Designing a minibinder against polynucleotide kinase/phosphatase

The site on this Straboviridae polynucleotide kinase/phosphatase mixes aromatic rings with charged and polar groups, many of them on loops. Covering a ring shelters it from water, but covering a polar group strips away hydrogen bonds that need replacing. A binder, here a helical protein of 64 residues, must balance the two. All structures and effects on binding described here are computed, not measured in a laboratory.

Target sequence: MNLKQPSNKLRMITHMHSSNDQALSKSKVIFLDIDGVLNSQRSCFNDDLSTYCRFGYIGTNELARFHKLLEDTNAKVVLISSWANPRDKNRESEIAEVLNIEVYDTIASTGGGRQRGYHVMDYVNEHNLEHWVVIEDSIQHYVYEMDYHFVNVNGLIGLTHYDCELAKNILE

Starting binder: MTQEELLELARELADKAIRKIKDHGVELDDHKIDFLTRKAAERLNDDEEAVAEFRRLMEEYMRQ

Structure prediction before any mutation:
């Protein structure tokens, strides 16, 4: 089937957008919060358990578990974190560097309560995501439309091996 | 620990936190103060006055 309609310029833009949406829709996507997930109350100010950067602190064990999760899934990371700002791609790149991960995109984390969950659902629907999960330490951001695509991390201890196994199962 | 000892520990913890923030250029906001305060609370045996002193010092530093 030839999708080259209407003009070449318009069809190219539409094709590129559709191809990117379809490629992402088949990818595994993790919506990642950082505070309470890749760090925790337990790791805070404990030099054996954390390191620091200009955005805050990073739990050494939490980050290692996340790296393993990414290795096991090849998931793309979409930041939904107060560390980030979707209008600031330099900041996104710096976050990616300090966490030693690739970041595919950043979406707004603003608004209280369920608004963060609706930001995720807007992105999910816009890109027709089939394999996605939110990893977050606050159940207040869960919305019923997520249909259990949510791993509720205990922010006292951060991302655990069990949380990573749940995420892998959800991403399958 | 006595109340005076818990208050002094709260000040020592805040000084340590502020030093880490300065040394690493950490951007401080209300979210980070909340996380830091919850960690301090564990070491302050959840003493309400000592925890409040820690939070006050962190908020005071942030407003500088």
């Amino acid at each position: 089937m030839n999708l080259k309609q209407p003009s070449n310029k318009l069809r190219m833009i539409t094709h590129m957008h559709s191809s990117n949406d379809q490629a992402l829709s088949k990818s595994k996507v993790i919506f990642l919060d950082i505070d309470g997930v890749l760090n925790s109350q337990r790791s805070c100010f404990n030099d054996d358990l954390s390191t620091y950067c200009r955005f805050g602190y990073i739990g050494t064990n939490e980050l290692a578990r996340f790296h393993k999760l990414l290795e096991d899934t090849n998931a793309k990371v979409v930041l939904i974190s107060s560390w980030a700002n979707p209008r600031d791609k330099n900041r996104e790149s710096e976050i990616a560097e300090v966490l030693n991960i690739e970041v595919y995109d950043t979406i707004a984390s603003t608004g209280g309560g369920r608004q963060r969950g609706y930001h995720v659902m807007d992105y999910v629907n816009e890109h027709n995501l089939e394999h996605w999960v939110v990893i977050e330490d606050s159940i207040q951001h869960y919305v019923y439309e997520m249909d259990y695509h949510f791993v509720n991390v205990n922010g006292l201890i951060g991302l655990t091996h069990y949380d990573c196994e749940l995420a892998k199962n959800i991403l399958e | 620990m006595t109340q005076e000892e818990l208050l002094e520990l709260a000040r020592e913890l805040a000084d340590k936190a502020i030093r880490k923030i300065k040394d690493h250029g950490v951007e401080l906001d209300d979210h980070k103060i909340d996380f830091l305060t919850r960690k301090a609370a564990e070491r302050l045996n959840d003493d309400e006055e000592a925890v409040a002193e820690f939070r006050r010092l962190m908020e005071e530093y942030m407003r500088q």

Each round makes one replacement in the parent, the best binder so far, and compares the variant with it.

Round 1. Q: Would Glu27Ile disrupt binding to the target? A: Yes, binding is predicted to suffer. Glu27, on a binder loop, forms salt bridges with the target's Arg54 and Arg91, and lies against that Arg54 with a hydrogen bond between their backbones. With isoleucine, the binder cannot be placed reliably. A hydrocarbon side chain cannot pair with arginine's charge, which probably explains the loss. Glu27 stays.

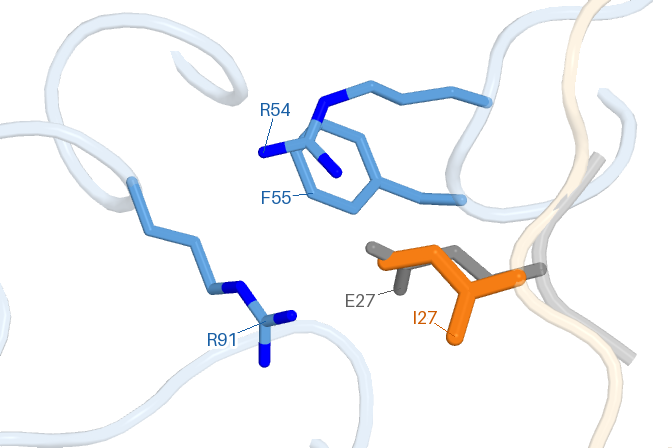
Glu27Ile is shown beside the target's Arg54, Phe55 and Arg91, with the old side chain gray, the new one orange and target residues blue. Each close-up shows one of several predicted models, with close polar atoms joined by dashes; the discussion ignores those that don't recur across predictions.

Round 2. Q: Is the Lys32Leu variant predicted to bind less well than the parent? A: No, better binding is expected. Lys32, in the binder's second helix, donates a hydrogen bond to the backbone of target Phe55; leucine instead rests against target Gly56. The pose shifts, and binder Lys20 trades its salt bridge with target Asp47 for hydrogen bonds to Ser50 and the backbones of Asp47 and Ser50. Binder His24 loses contact with target Tyr52, and Glu27 loses its backbone bond. The gain may owe as much to this reseating as to leucine itself. Lys32Leu is carried forward.

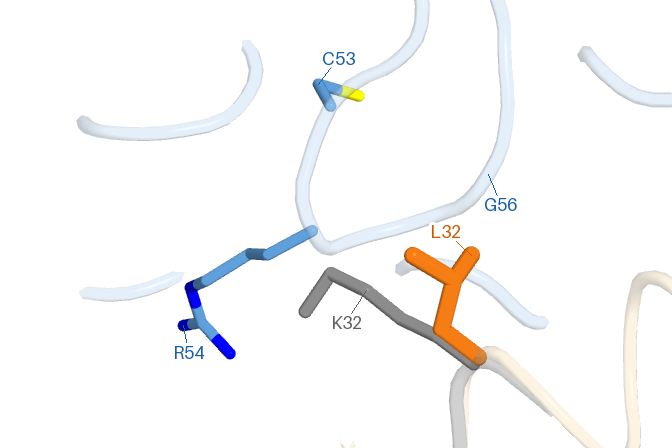
Lys32Leu is shown near the target's Cys53, Arg54 and Gly56, with the old binder laid onto the new pose.

Round 3. Q: What does Ala40Ser do to affinity? A: It sharply reduces predicted affinity. Ala40, in the second helix, meets the ring of target Phe45, and the serine variant has no dependable bound arrangement. Serine adds only a hydroxyl, but burying one against a ring without a hydrogen-bond partner is likely to be costly. Ala40 stays.

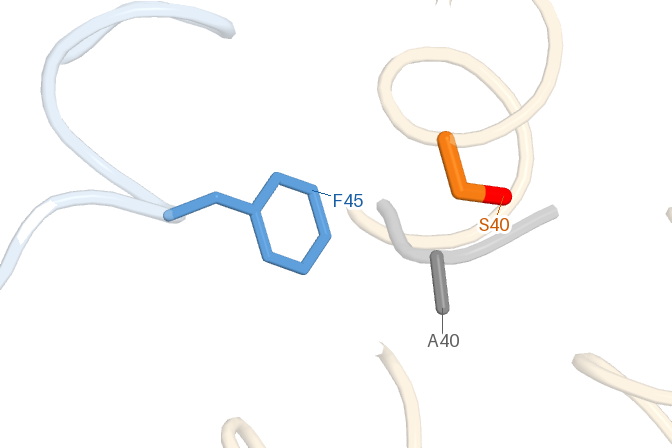
Ala40Ser is shown with the target's Phe45.

Round 4. Q: Would Lys20Met tighten or loosen the grip on the target? A: Loosen it greatly, by prediction. From the first helix, Lys20 lies along target Asp47 and Tyr52 and hydrogen-bonds to Ser50 and the backbones of Asp47 and Ser50. Methionine leaves the binder's position uncertain. It has similar length and flexibility but lacks the ammonium tip, suggesting that the hydrogen bonds are what matter. Lys20 stays.

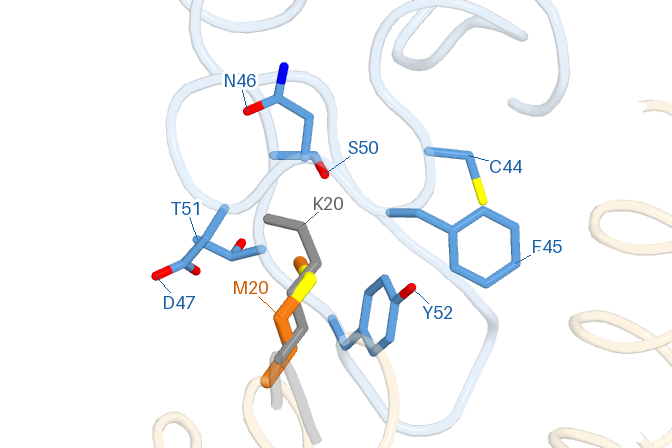
Lys20Met is shown among target residues including Asp47, Ser50 and Tyr52.

Round 5. Q: Can the Lys20Phe variant out-bind the parent? A: No, it is predicted to fall far short, and no trustworthy complex emerges. A phenyl ring could in principle stack with target Tyr52, but it cannot donate the hydrogen bonds that lysine makes around target Asp47 and Ser50. The parent is kept.

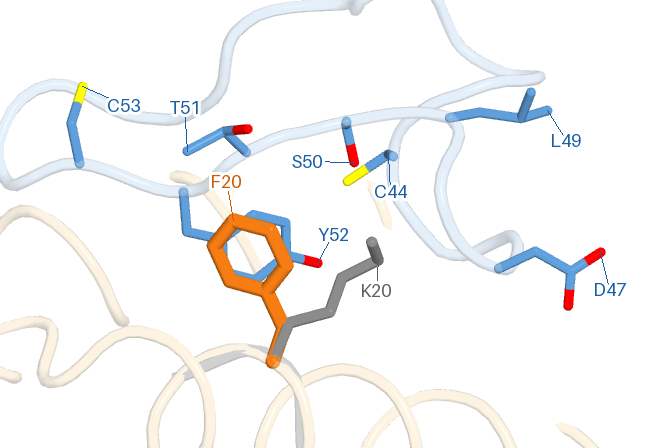
Lys20Phe is shown near the target's Asp47, Ser50 and Tyr52, with the variant laid onto the parent's pose.

Round 6. Q: Is this binder improved by Phe54Tyr? A: It appears not; modelled binding worsens greatly. The binder's Phe54, in its third helix, touches target Phe45, whereas the tyrosine variant finds no convincing placement. The added hydroxyl may crowd a nonpolar space or disturb the binder's own helix packing. Phe54 stays.

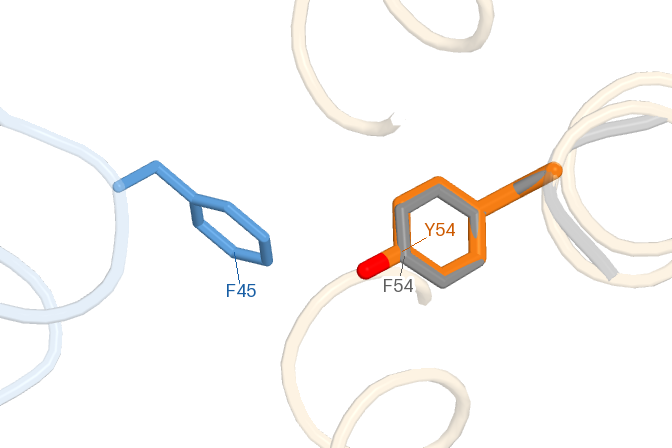
Phe54Tyr is shown with the target's Phe45, the variant laid onto the parent's pose.

Round 7. Q: Would Lys39Phe disrupt binding? A: Yes, severe disruption is predicted. Binder Lys39, in the second helix, runs alongside target Cys44, Phe45 and Tyr57. These neighbours might seem to suit a ring, yet with phenylalanine the docking becomes unreliable. The space may require a slender, flexible chain, a positive charge, or both. Lys39 stays.

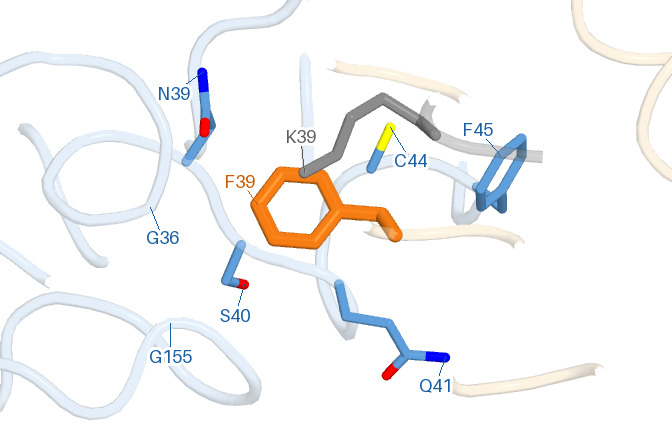
Lys39Phe is shown among target residues including Asn39, Gln41, Cys44 and Phe45.

Round 8. Q: Is the Phe54Met variant expected to bind less well than the parent? A: Yes, much weaker binding is predicted. The parent's ring contact with target Phe45 gives way to an ill-defined complex. Since methionine is nonpolar and fares badly, as tyrosine does, the position seems to need phenylalanine's particular shape. The parent is kept.

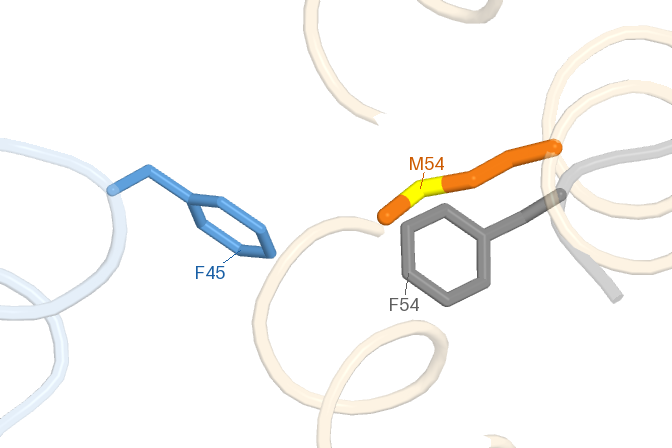
Phe54Met is shown with the target's Phe45.

Round 9. Q: What does Arg43Phe do to affinity? A: It raises the computed affinity. Arg43, in the second helix, leans on target Gln41 without forming a salt bridge. Phenylalanine keeps that contact and also reaches target Phe45. Exchanging an unpaired charge for a ring probably buries more of that aromatic surface. Arg43Phe is carried forward.

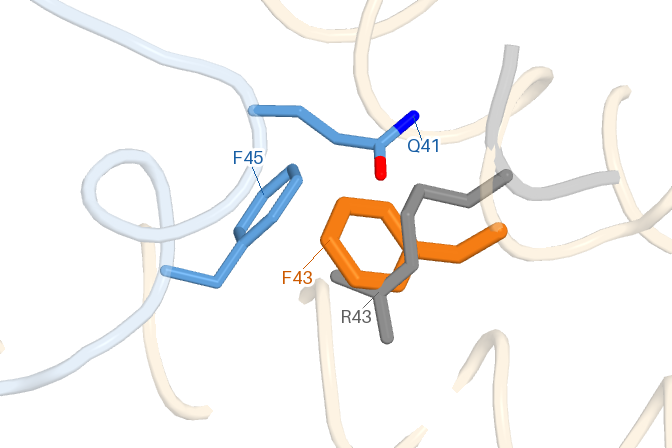
Arg43Phe is shown with the target's Gln41 and Phe45.

Round 10. Q: Would Lys20Leu tighten or loosen the grip? A: The prediction is a far looser grip. In this parent, Lys20 also touches target Asn46 and bonds to its backbone, alongside the bonds to Asp47 and Ser50. With leucine, no credible binding mode remains. Like methionine and phenylalanine, it presumably leaves the loop's oxygens without a donor. Lys20 stays.

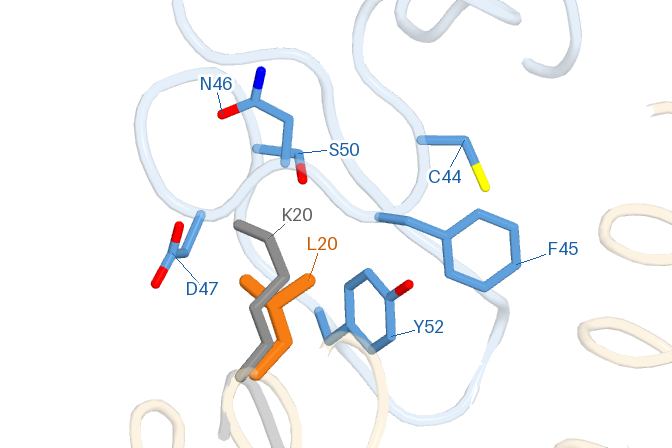
Lys20Leu is shown among target residues including Asn46, Asp47, Ser50 and Tyr52.

Round 11. Q: Can the Phe35Tyr variant out-bind the parent? A: Yes, by a wide predicted margin. Binder Phe35, in the second helix, sits against the target's Asp35, Gly56 and Tyr57. Tyrosine preserves these contacts and adds hydrogen bonds to the target's Asp35 and Asn39, although binder Leu32 loses touch with Gly56. Unlike the hydroxyls tried at binder positions 40 and 54, this one has identifiable polar partners, the likely source of the gain. Phe35Tyr is carried forward.

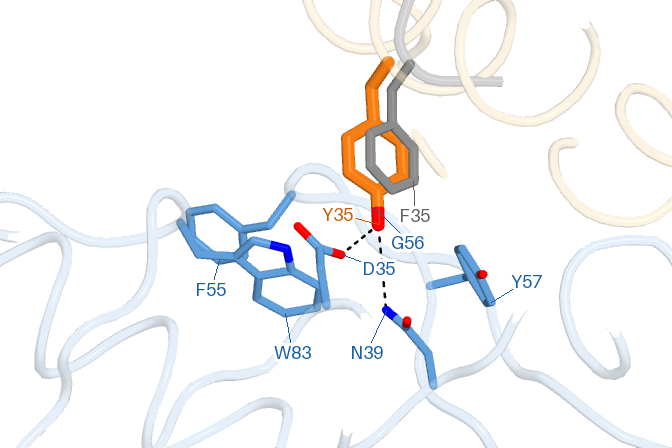
Phe35Tyr is shown among target residues including Asp35, Asn39, Gly56 and Tyr57.

Round 12. Q: Is this binder improved by Leu13Trp? A: It appears not; expected binding drops steeply. Leucine and tryptophan both reach target Phe45 from the first helix, but the surroundings change. Binder Lys39 leaves target Cys44 and Phe45 for a salt bridge with target Asp35, and binder Glu42 loses its hydrogen bond to target Gln41. New contacts, from binder Ala17 to target Tyr52 and binder Phe43 to target Cys44, do not compensate. The bulky indole probably upsets a close fit. Leu13 stays.

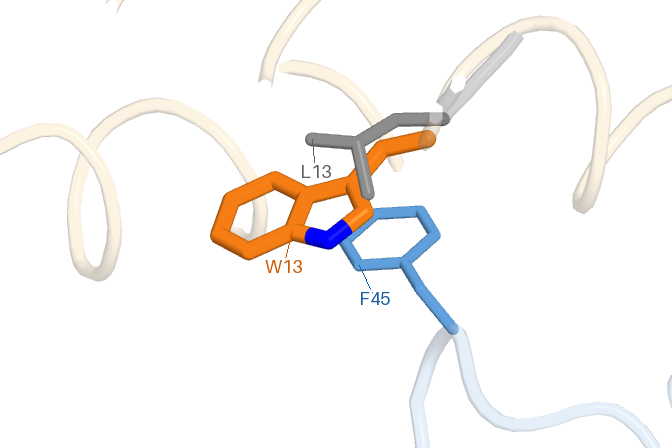
Leu13Trp is shown with the target's Phe45.

Round 13. Q: Would Lys20Phe disrupt binding in the current parent? A: Yes, predicted binding is badly disrupted. Lysine bonds to target Ser50 and the backbones of Asn46, Asp47 and Ser50; phenylalanine cannot, and the binder again has no secure placement. The gains from Phe43 and Tyr35 apparently cannot substitute for this anchor. Lys20 stays.

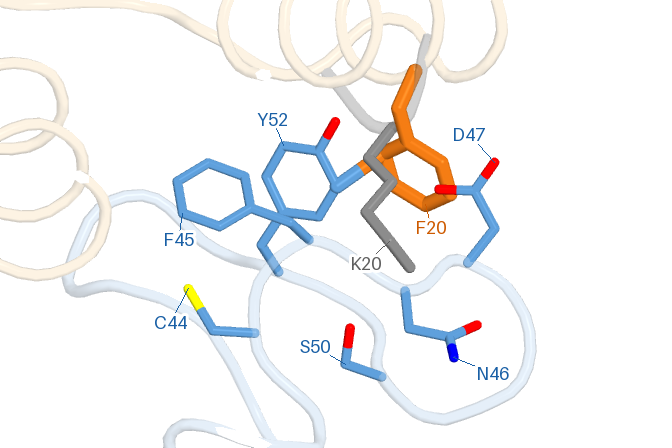
Lys20Phe is shown among target residues including Asn46, Asp47, Ser50 and Tyr52.

Round 14. Q: Is the Glu42Ser variant predicted to bind less well than the parent? A: No, comparable binding is expected. Glu42, in the second helix, hydrogen-bonds to target Gln41, which the shorter serine only grazes. Meanwhile binder Lys39 gains a salt bridge with target Asp35. Either the lost bond is worth little or the new bridge offsets it. The parent is kept.

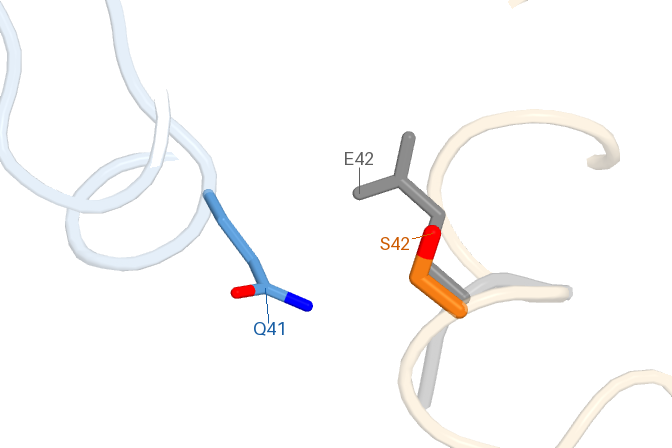
Glu42Ser is shown with the target's Gln41.

Round 15. Q: What does Leu13Met do to affinity? A: It reduces predicted affinity, though less than tryptophan does. Methionine still meets target Phe45, but binder Lys16 no longer does. Both replacements at position 13 disturb neighbouring contacts, suggesting that leucine's compact, branched shape fits best. Leu13 stays.

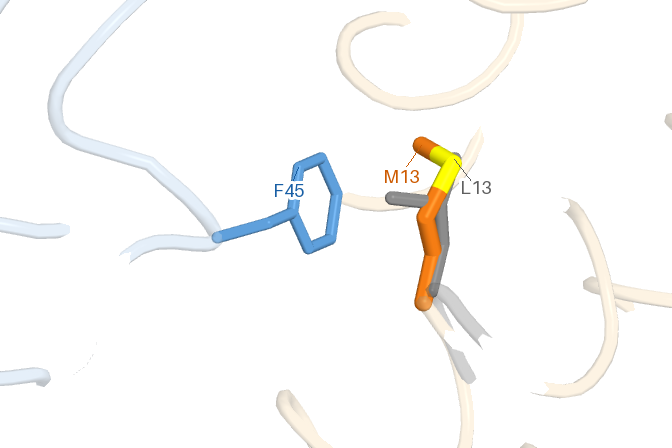
Leu13Met is shown with the target's Phe45.

Round 16. Q: Would Leu36Trp tighten or loosen the grip? A: Loosen it considerably, as modelled. Leu36, in the second helix, nestles against target Tyr52, while the tryptophan variant cannot be docked with any certainty. There is probably too little room between helix and target for an indole. Leu36 stays.

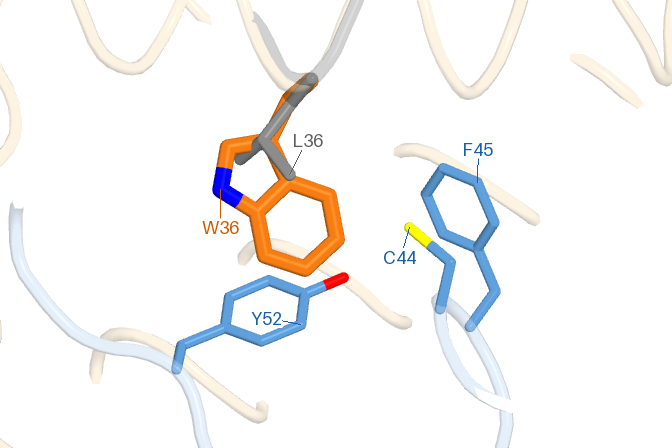
Leu36Trp is shown near the target's Cys44, Phe45 and Tyr52, with the variant laid onto the parent's pose.

Round 17. Q: Can the Val26Ala variant out-bind the parent? A: No, the prediction is roughly a tie. From this binder loop, both valine and alanine touch target Tyr52 and Cys53, and in the variant binder Lys20 also meets target Phe45. Valine's extra methyl groups seem to contribute little. The parent is kept.

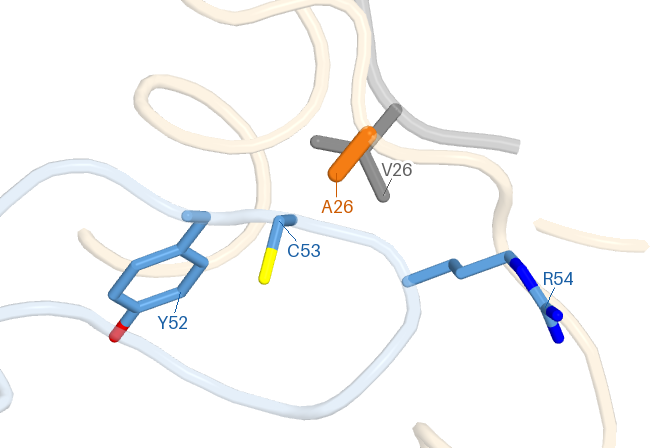
Val26Ala is shown with the target's Tyr52, Cys53 and Arg54.

Round 18. Q: Is this binder improved by Arg19Lys? A: It appears not; predicted binding hardly changes. Arg19, in the first helix, forms a salt bridge with target Asp47, whereas lysine makes no lasting contact with the target. The bridge may add little because water competes well for surface charges. The parent is kept.

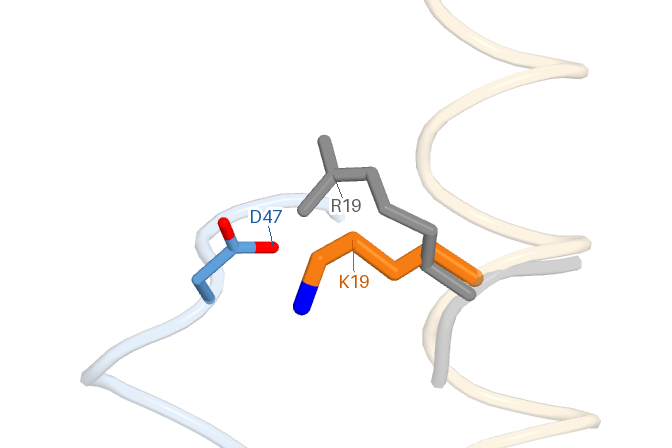
Arg19Lys is shown with the target's Asp47.

The best design is the one from round 11, carrying Lys32Leu + Arg43Phe + Phe35Tyr. It is predicted to bind far better than the starting binder, and its interface is modelled with confidence.

Final binder: MTQEELLELARELADKAIRKIKDHGVELDDHLIDYLTRKAAEFLNDDEEAVAEFRRLMEEYMRQ

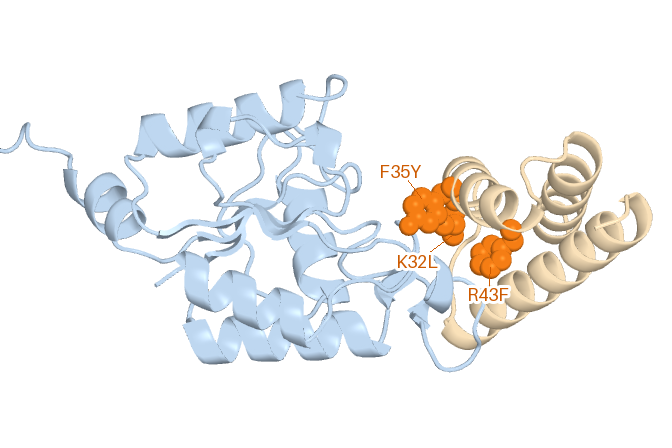
The whole final complex is shown with the target pale blue, the binder pale orange and the side chains that differ from the start as orange spheres.

What does this target want from a binder? The predictions favor a close-fitting cover for target Phe45, built from binder Leu13, Ala40, Phe43 and Phe54, with Ala17 and the carbon chains of Lys16 and Lys39 alongside. Beside target Tyr52, they favor leucine at binder position 36 over a large ring. Leucine is also preferred to lysine at position 32, where it finally rests against target Arg54.

The predictions also favor precisely placed hydrogen bonds. Binder position 20 calls for lysine, bonding to the target's Asn46, Asp47 and Ser50, and position 35 for tyrosine, whose hydroxyl reaches the target's Asp35 and Asn39. Glutamate is preferred to isoleucine at position 27, though that comparison comes from the starting pose. Positions 19, 26 and 42 tolerate the replacements tried.

The changes to avoid, on these predictions, are nonpolar residues at binder position 20, added hydroxyls at 40 and 54, bulky rings at 13, 36 and 39, and methionine at 13 or 54.